# Side-chain edits to an antibody Fv directed at formate dehydrogenase

## The starting design

The target is a formate dehydrogenase sequence from Gammaproteobacteria, possibly a single domain of the protein. All structures and changes in binding described here come from computation, not experiment.

Target sequence: MKVSESSVEHLVKMANQIVANVPAITPEARIENAAAHMKRFWTPVMTAKLKEHASHGAGELSPEAVRAVGLV

Starting Fv: VH: EVQLQQSGAELVKPGASVKLSCKASGYNSIFQIIHWVKQRPGRGLEWIGRIHLDEGYTKYNEKFKSKATLTVDKPSSTAYMQLSSLTSEDSAVYYCARELVLLAESTYYWGQGTTLTVSS VL: QAVVTQESALTTSPGETVTLTCRSSTGAVTTSNYANWVQEKPDHLFTGLIGGTSNRTPGVPARFSGSLIGNKAALTITGAQTEDEAIYFCALYISDDEVFGGGTKLTVL

In silico complex, binder last:
């Protein structure tokens, strides 16, 4: 599967899963670690697509995922 | 499931180019990143760069930008590293290491290495 | 330019717990440095042990664990065995690069 060509729906699911699964002691650390994950492992096309989606209403992004995307 | 098959040993002359390969199994993860690493005796490990198998997106260690070119053949899940303008300093064992990224977890599998000897 | 520093050599005995450390010249090591540990045995046999600070690669013995201790990444071998005699490298993600430490030669006597 080509991750960079994924629908924005798929990127939303991935972001929510990352936030739910990153190891962290506090909610703030979880958000920061999720953002770091996307910065390290997502390609520029993926991050741009998800940030564009979030700027027009977060849709199905969890509150923590919205905050994480804001830090990418 | 997790296989990295590297190409065989190379003996080449200074000034030539060589293309090393690293074939990964094409199933199991949304993200597969191939790192390339150089090892010379007594000099530890040097990170050359990484490439995303699915997209071909690359990042290079600045030291190697003019020496190495990383590419992928997506249908075969094969990463390539071309080394140009070879000198004796390029004689080393070159590894690929597969980083599997799944649900915020990262694990590594290393290839068997390819020995490159640059000799006149 | 970032430097990653490891102990050059450590000696332990079978059954003992030993901890190897990995320090960054740029500051405290955090989970955002994605510390990973690789074991090198004779004939250039490389085995990935830990990725993402603490994620053990499948098939790696449970006696190997990764963590953050005192601003450093750490690899702990709980109950060292003679076959653990090897060189251990860490790598840290720093400024979008991977930076390897110099390696720790672990002797098990």
């Amino acid at each position: 599967m080509k991750v960079s060509e994924s629908s924005v729906e798929h990127l939303v699911k991935m972001a929510n899963q990352i936030v739910a699964n990153v190891p962290a002691i506090t909610p703030e650390a979880r958000i920061e670690n999720a953002a770091a994950h996307m910065k390290r492992f997502w390609t520029p096309v993926m991050t741009a697509k998800l940030k564009e989606h979030a700027s027009h209403g977060a849709g199905e992004l969890s509150p923590e995922a919205v905050r994480a995307v804001g830090l990418v | 499931e997790v296989q990295l098959q590297q190409s065989g040993a190379e003996l080449v002359k200074p000034g030539a180019s060589v293309k090393l390969s690293c074939k990964a199994s094409g199933y199991n993860s949304i993200f597969q990143i191939i790192h390339w690493v150089k090892q010379r005796p007594g000099r530890g490990l040097e990170w050359i760069g990484r490439i995303h198998l699915d997209e071909g997106y690359t990042k290079y260690n600045e030291k190697f930008k003019s020496k190495a070119t990383l590419t992928v053949d997506k249908p075969s899940s094969t990463a390539y590293m071309q080394l140009s303008s070879l000198t004796s300093e390029d004689s080393a064992v070159y590894y690929c290491a597969r980083e599997l990224v799944l649900l915020a977890e990262s694990t590594y599998y290393w290839g068997q290495g390819t020995t490159l000897t640059v000799s006149s | 330019q970032a430097v990653v520093t490891q102990e050059s050599a450590l000696t332990t005995s079978p059954g003992e717990t030993v901890t190897l450390t990995c320090r960054s010249s740029t500051g405290a090591v955090t989970t955002s440095n994605y510390a990973n540990w690789v074991q090198e045995k004779p004939d250039h046999l490389f085995t990935g042990l830990i990725g993402g600070t603490s994620n053990r690669t499948p098939g790696v013995p449970a006696r190997f664990s990764g963590s953050l201790i005192g601003n450093k990444a750490a690899l702990t071998i709980t109950g060292a065995q003679t076959e653990d005699e090897a060189i251990y490298f860490c790598a840290l993600y720093i400024s979008d690069d991977e930076v390897f430490g110099g390696g720790t030669k672990l002797t098990v006597l």

Numbering is sequential along each chain, not by an antibody scheme. Binder residues carry the prefix VH or VL, and unprefixed residues belong to the target.

The Fv sits against a helix bearing H37, R40 and F41 and the turn that follows it. VH E99 and VL E98 form salt bridges with R40, which also contacts VL Y34 and VL Y93. In CDR-H2, VH H52, VH E55 and VH Y57 gather around T43. VH F31 lies against V3, M14, W42 and M46, while CDR-H3 reaches F41, Q17, N21 and V22.

Each design is built from and compared with the best so far, called the reference, which is initially the starting Fv.

## VH E55H

The edit VH E55H is predicted to be deleterious. The glutamate contacts S4 and hydrogen-bonds to T43, whereas the histidine design cannot be placed reliably. A largely neutral ring may be a poor substitute for a carboxylate beside these hydroxyl groups.

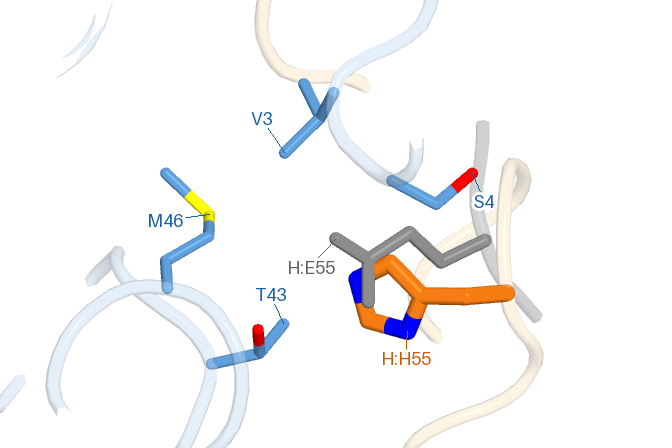
VH E55H near V3, S4, T43 and M46, with the old side chain gray, the new one orange and target residues blue. Each close-up shows one of several predicted models, with close polar atoms joined by dashes; the discussion ignores those that don't recur across predictions.

## VH I33R

With VH I33R, predicted affinity decreases sharply. The isoleucine only grazes F41, and the arginine design has no dependable binding mode. A long cation may be hard to accommodate so close to the positive R40.

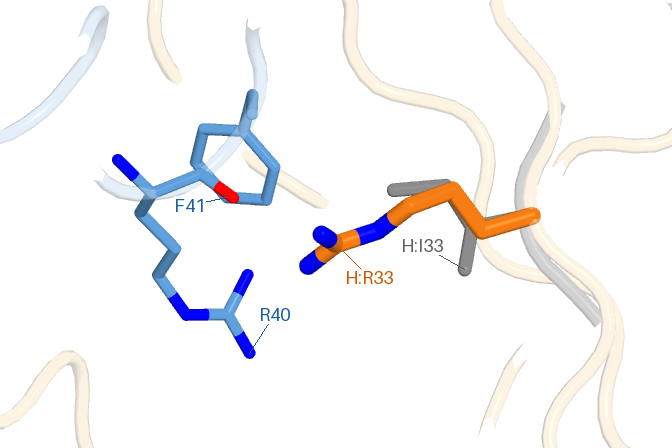
VH I33R beside R40 and F41, with the variant overlaid on the reference pose.

## VH E55L, VH Y57I, VH E99V and VL Y93F

Together, VH E55L, VH Y57I, VH E99V and VL Y93F make the Fv much less likely to bind, by the model. Its position on the target becomes uncertain. The edits remove groups that hydrogen-bond to T43 and pair with R40, as well as the ring against P44, but their effects cannot be separated.

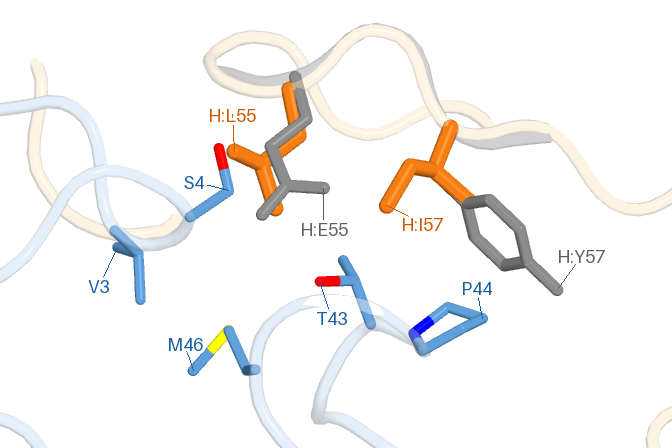
VH E55L and VH Y57I near S4, T43 and P44, with the variant overlaid on the reference pose.

## VL Y93W

VL Y93W is predicted to stabilize the complex. Like the tyrosine, the tryptophan lies against R40, and two hydrogen bonds appear nearby: VH R50 to the backbone of R40, and VH Y108 to the same residue. The broader indole, a good partner for arginine, may hold R40 where its neighbors can engage it. This design becomes the reference.

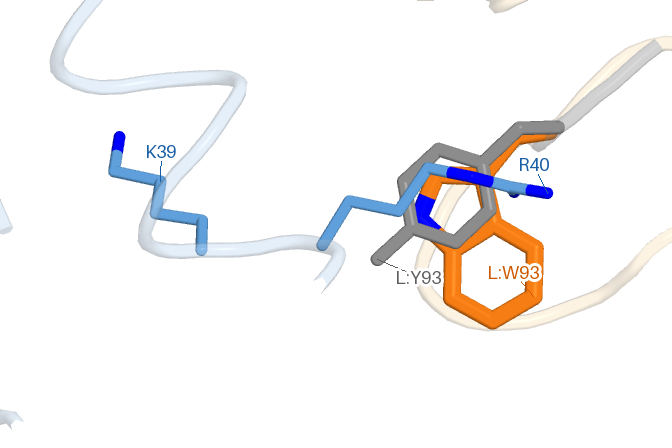
VL Y93W beside K39 and R40.

## VH I33Y

The VH I33Y design scores below the reference. The isoleucine now rests against F41, and the tyrosine keeps that contact while adding a hydrogen bond to the F41 backbone. These contacts do not explain the decline, although both this design and the arginine variant would fit a site with little spare room.

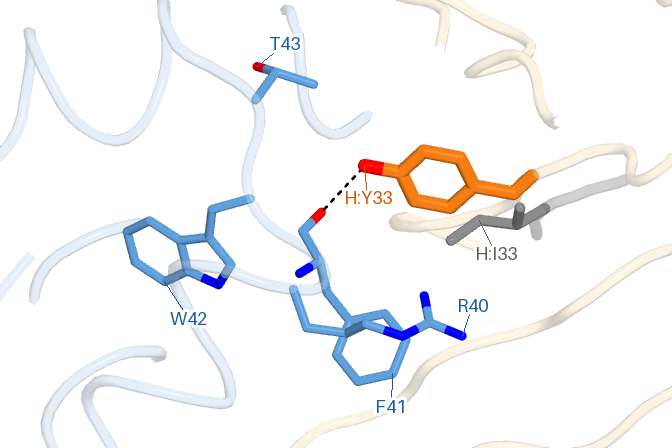
VH I33Y near R40, F41, W42 and T43.

## VH Y57F

Predicted affinity decreases with VH Y57F. Both rings cover T43 and P44, so the contacts offer no clear cause. The missing hydroxyl may help at this edge of the interface, though no hydrogen bond from it to the target is seen.

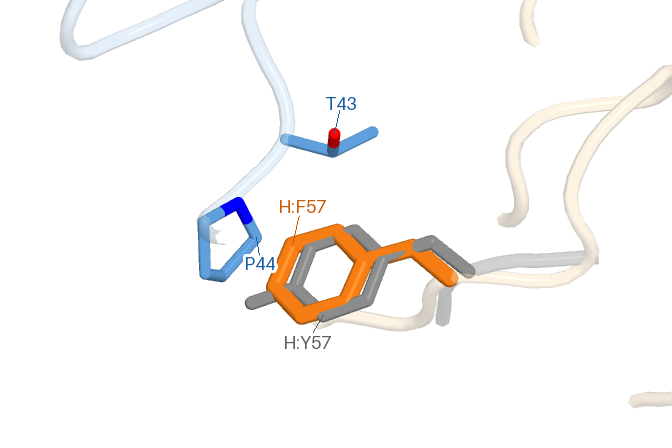
VH Y57F against T43 and P44.

## VH A104I

VH A104I is predicted to be beneficial. Alanine touches N21 and V22, and isoleucine extends that contact to I18. The larger, branched side chain probably covers nonpolar surface that a methyl group cannot reach. The edit joins VL Y93W in the reference.

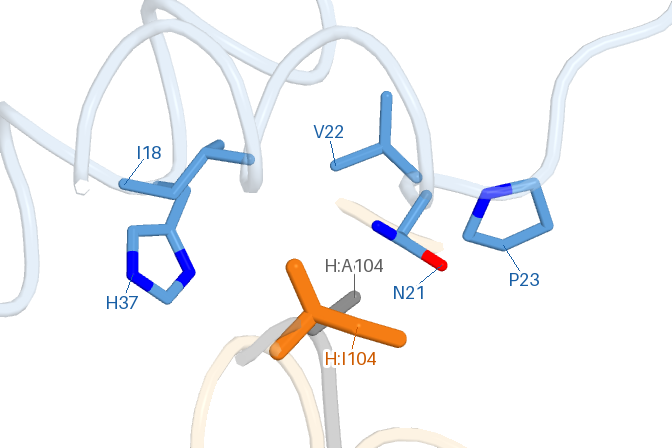
VH A104I near I18, N21, V22, P23 and H37.

## VH I104T

VH I104T is predicted to be roughly neutral. Threonine, also branched, still meets I18, N21 and V22. Elsewhere, VL T31 gains a hydrogen bond to N33 and VH E55 loses its packing against T43. The site appears to tolerate a hydroxyl when these contacts survive, but the reference keeps isoleucine.

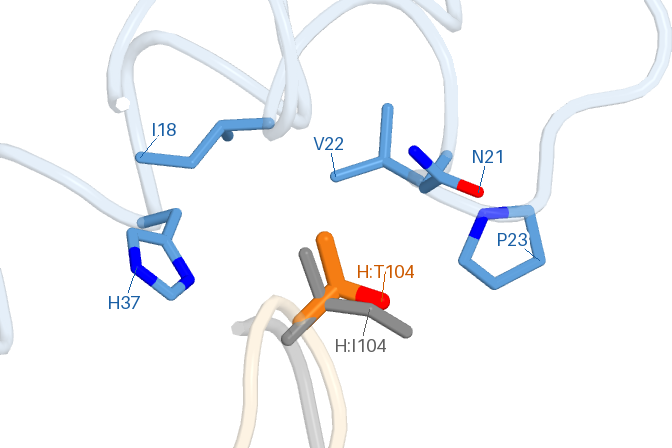
VH I104T near I18, N21 and V22.

## VH Y57I

The edit VH Y57I is predicted to destabilize the complex severely. Where tyrosine spans T43 and P44, isoleucine merely brushes P44. Since phenylalanine keeps both contacts and costs less, the flat ring probably matters most, with a smaller contribution from the hydroxyl.

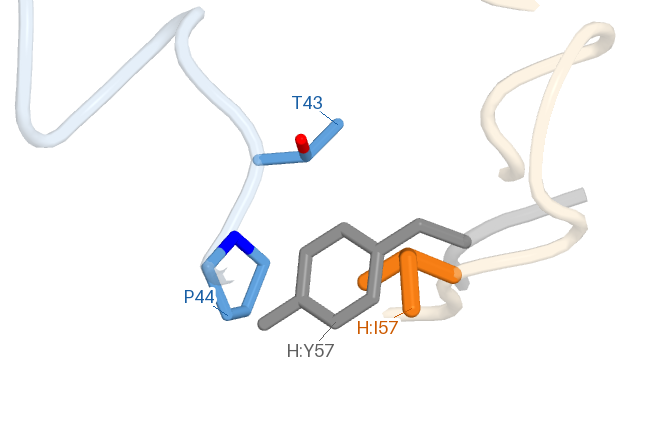
VH Y57I beside T43 and P44.

## VH I104K

Carrying VH I104K, the Fv is far less likely to bind, by the model. The isoleucine's contacts with I18, N21 and V22 give way to an unreliable placement. Given that threonine is tolerated, the likely problem is lysine's charge or length against this mostly nonpolar patch.

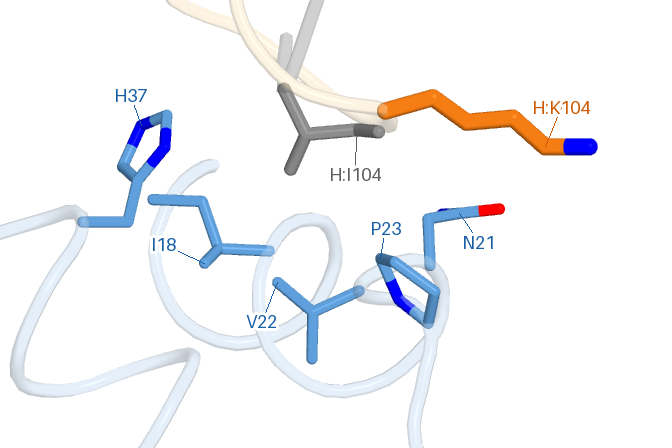
VH I104K near I18, N21 and V22.

## VL E98T

With VL E98T, the design scores below the reference. Threonine is short and uncharged, and the salt bridge to R40 is replaced by no persistent contact. VH R50 and VH H52 also lose their hydrogen bonds to the backbones of R40 and F41, respectively, although VH S106 gains contact with F41. The glutamate may therefore help organize its surroundings as well as neutralize R40.

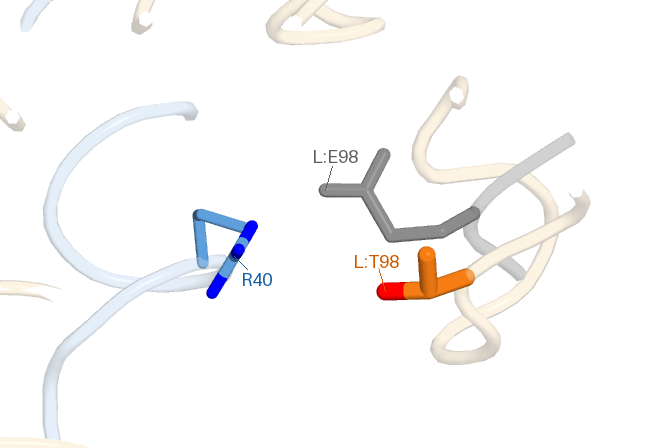
VL E98T beside R40.

## VH I30T, VH F31L, VH E99R and VH I104T

Combining VH I30T, VH F31L, VH E99R and VH I104T is predicted to be strongly deleterious. The Fv moves to a different pose, with VH T30 at K51 and G70, VH L31 at G70, VH R99 at S55 and H56, and VH T104 without a lasting contact. Reversing a charge that paired with R40 is a plausible cause, but the design does not isolate it.

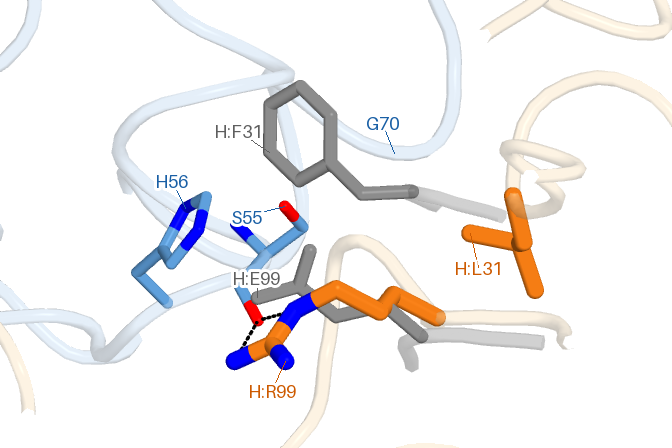
VH F31L and VH E99R with S55, H56 and G70, the earlier binder overlaid on the new pose.

## VH I33E, VH D54M, VH E55T and VL Y34H

Predicted affinity decreases steeply when VH I33E, VH D54M, VH E55T and VL Y34H are made together. No trustworthy pose emerges. The set puts a charge beside F41, removes two acids near the target's N-terminus and shrinks the ring that contacts H37, R40 and F41. Any of these could contribute.

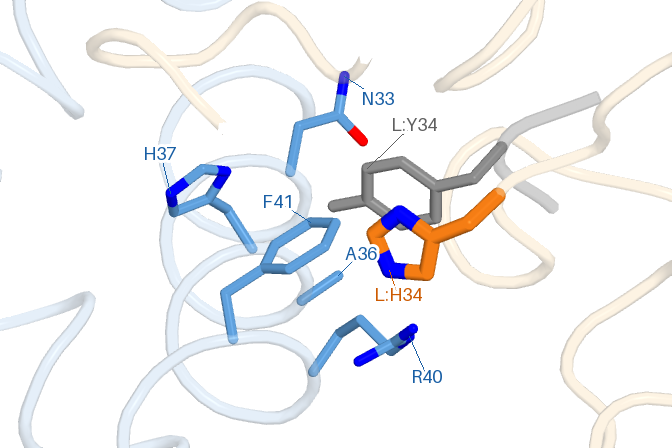
VL Y34H near H37, R40 and F41.

## VH H35E

VH H35E is predicted to destabilize the complex. Both histidine and glutamate make only marginal contact with R40, so the added acid forms no salt bridge. New hydrogen bonds from VH D54 to S4 and from VH K59 to the K39 backbone leave the decline unexplained. One possibility is the cost of burying an unpaired charge.

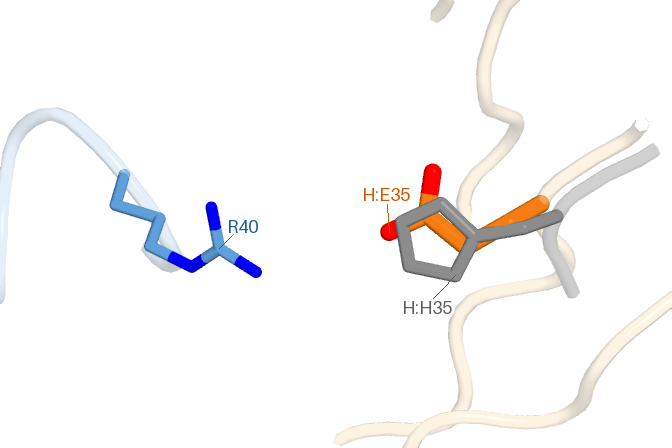
VH H35E near R40.

## VH I30T, VH F31I, VH E55D and VH I104L

The design with VH I30T, VH F31I, VH E55D and VH I104L scores above the reference. VH T30 retains only a glancing contact with V3. VH I31 keeps V3 and meets F41, giving up M14, W42 and M46. VH D55 preserves the hydrogen bond to T43 but not the one to S4, where VH D54 now packs and bonds to the backbone. VH L104 adds H37 to its contacts with I18, N21 and V22.

Elsewhere, VH I33 and VH E99 lose contact with F41, and VH L103 with N21. The interface may simply seat better as a whole, and no single edit can take the credit. All four are carried into the reference.

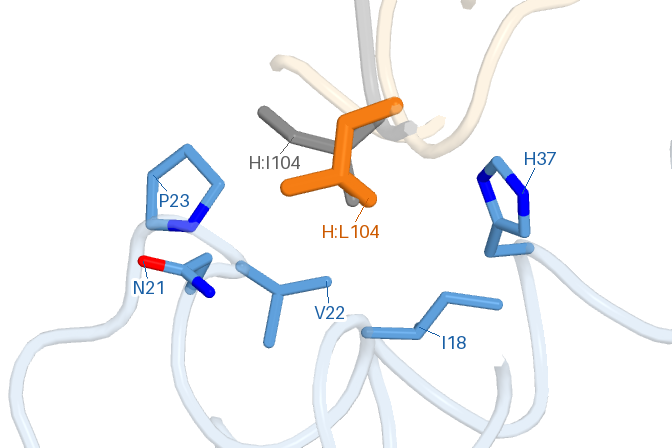
VH I104L near I18, N21, V22, P23 and H37.

## VL Y34F

VL Y34F leaves predicted affinity essentially unchanged. Phenylalanine gives up the hydrogen bond to the H37 backbone but lies against A36 and H37 as well as R40 and F41. VH E99 regains contact with F41, while VL T31 loses P23. The added packing may offset the lost bond, and the reference retains tyrosine.

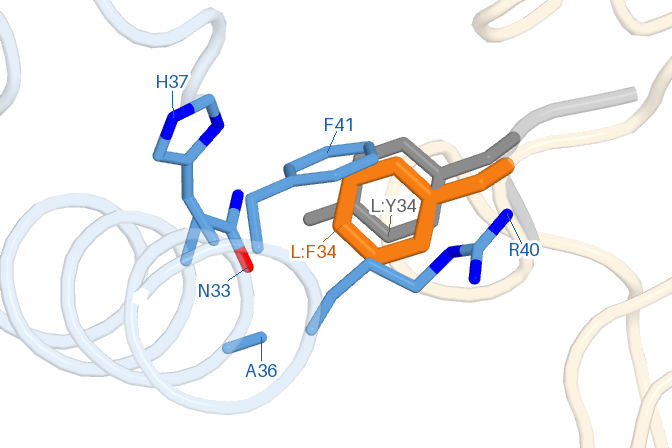
VL Y34F near A36, H37, R40 and F41.

## VH V101W

The edit VH V101W is predicted to be highly deleterious. Tryptophan keeps the valine's contact with F41 and adds H37, and VH I31 reaches M14. However, hydrogen bonds are lost from VH D54 to the S4 backbone, from the VH L103 backbone to H37, and from VH Y108 to R40. The bulky ring probably wedges the surfaces apart.

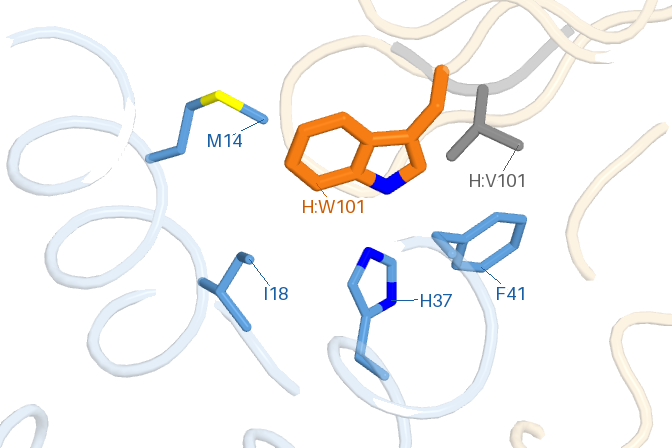
VH V101W near M14, I18, H37 and F41.

## VH D55K

After VH D55K, the design scores far below the reference. Aspartate packs against and hydrogen-bonds to T43, whereas lysine only skims S4. VH D54 loses contact with K2 and VH Y108 its bond to R40, though VH Y57 gains V45. Together with the histidine result, this suggests a preference for an acid that can accept a hydrogen bond from T43.

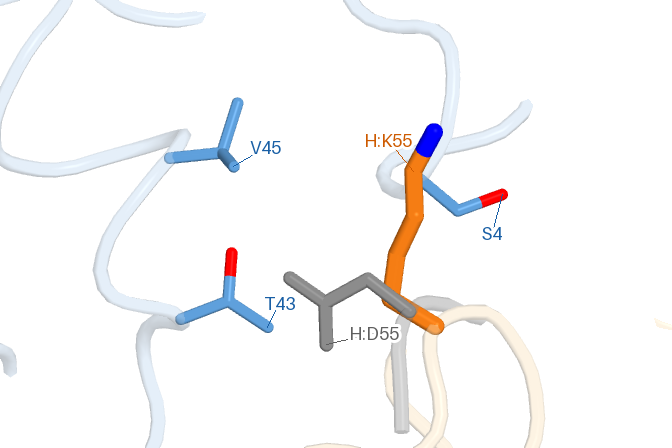
VH D55K near S4, T43 and V45.

## The final design

The best design carries VH I30T, VH F31I, VH E55D, VH A104L and VL Y93W. Its interface is modelled with confidence, and its predicted affinity is far above that of the starting Fv.

Final Fv: VH: EVQLQQSGAELVKPGASVKLSCKASGYNSTIQIIHWVKQRPGRGLEWIGRIHLDDGYTKYNEKFKSKATLTVDKPSSTAYMQLSSLTSEDSAVYYCARELVLLLESTYYWGQGTTLTVSS VL: QAVVTQESALTTSPGETVTLTCRSSTGAVTTSNYANWVQEKPDHLFTGLIGGTSNRTPGVPARFSGSLIGNKAALTITGAQTEDEAIYFCALWISDDEVFGGGTKLTVL

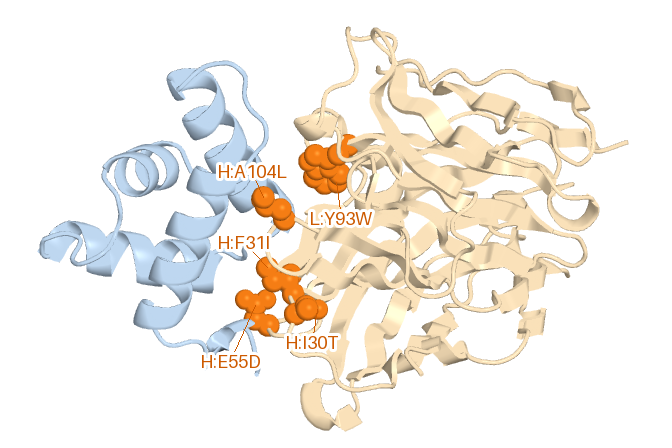
The final complex, with the target pale blue, the binder pale orange and side chains that differ from the start shown as orange spheres.

## What the target asks of a binder

The predictions favor an interface centered on R40, with tryptophan at VL 93, an aromatic ring at VL 34, and salt bridges from VL E98 and VH E99, although the latter is never edited alone. Around F41, they favor compact aliphatic residues at VH 33 and VH 101. The T43–P44 turn suits an acid at VH 55 and tyrosine at VH 57, with VH D54 engaging the target's N-terminus alongside. The patch formed by I18, N21 and V22 suits an uncharged, branched side chain at VH 104.

They disfavor positive charge at VH 33, VH 55 and VH 104, large rings at VH 33 and VH 101, and an acid at VH 35. Losing the ring at VH 57 or the salt bridge at VL 98 is also predicted to weaken binding. An added contact is no guarantee of a predicted gain, especially when it comes at the expense of the hydrogen bonds around R40.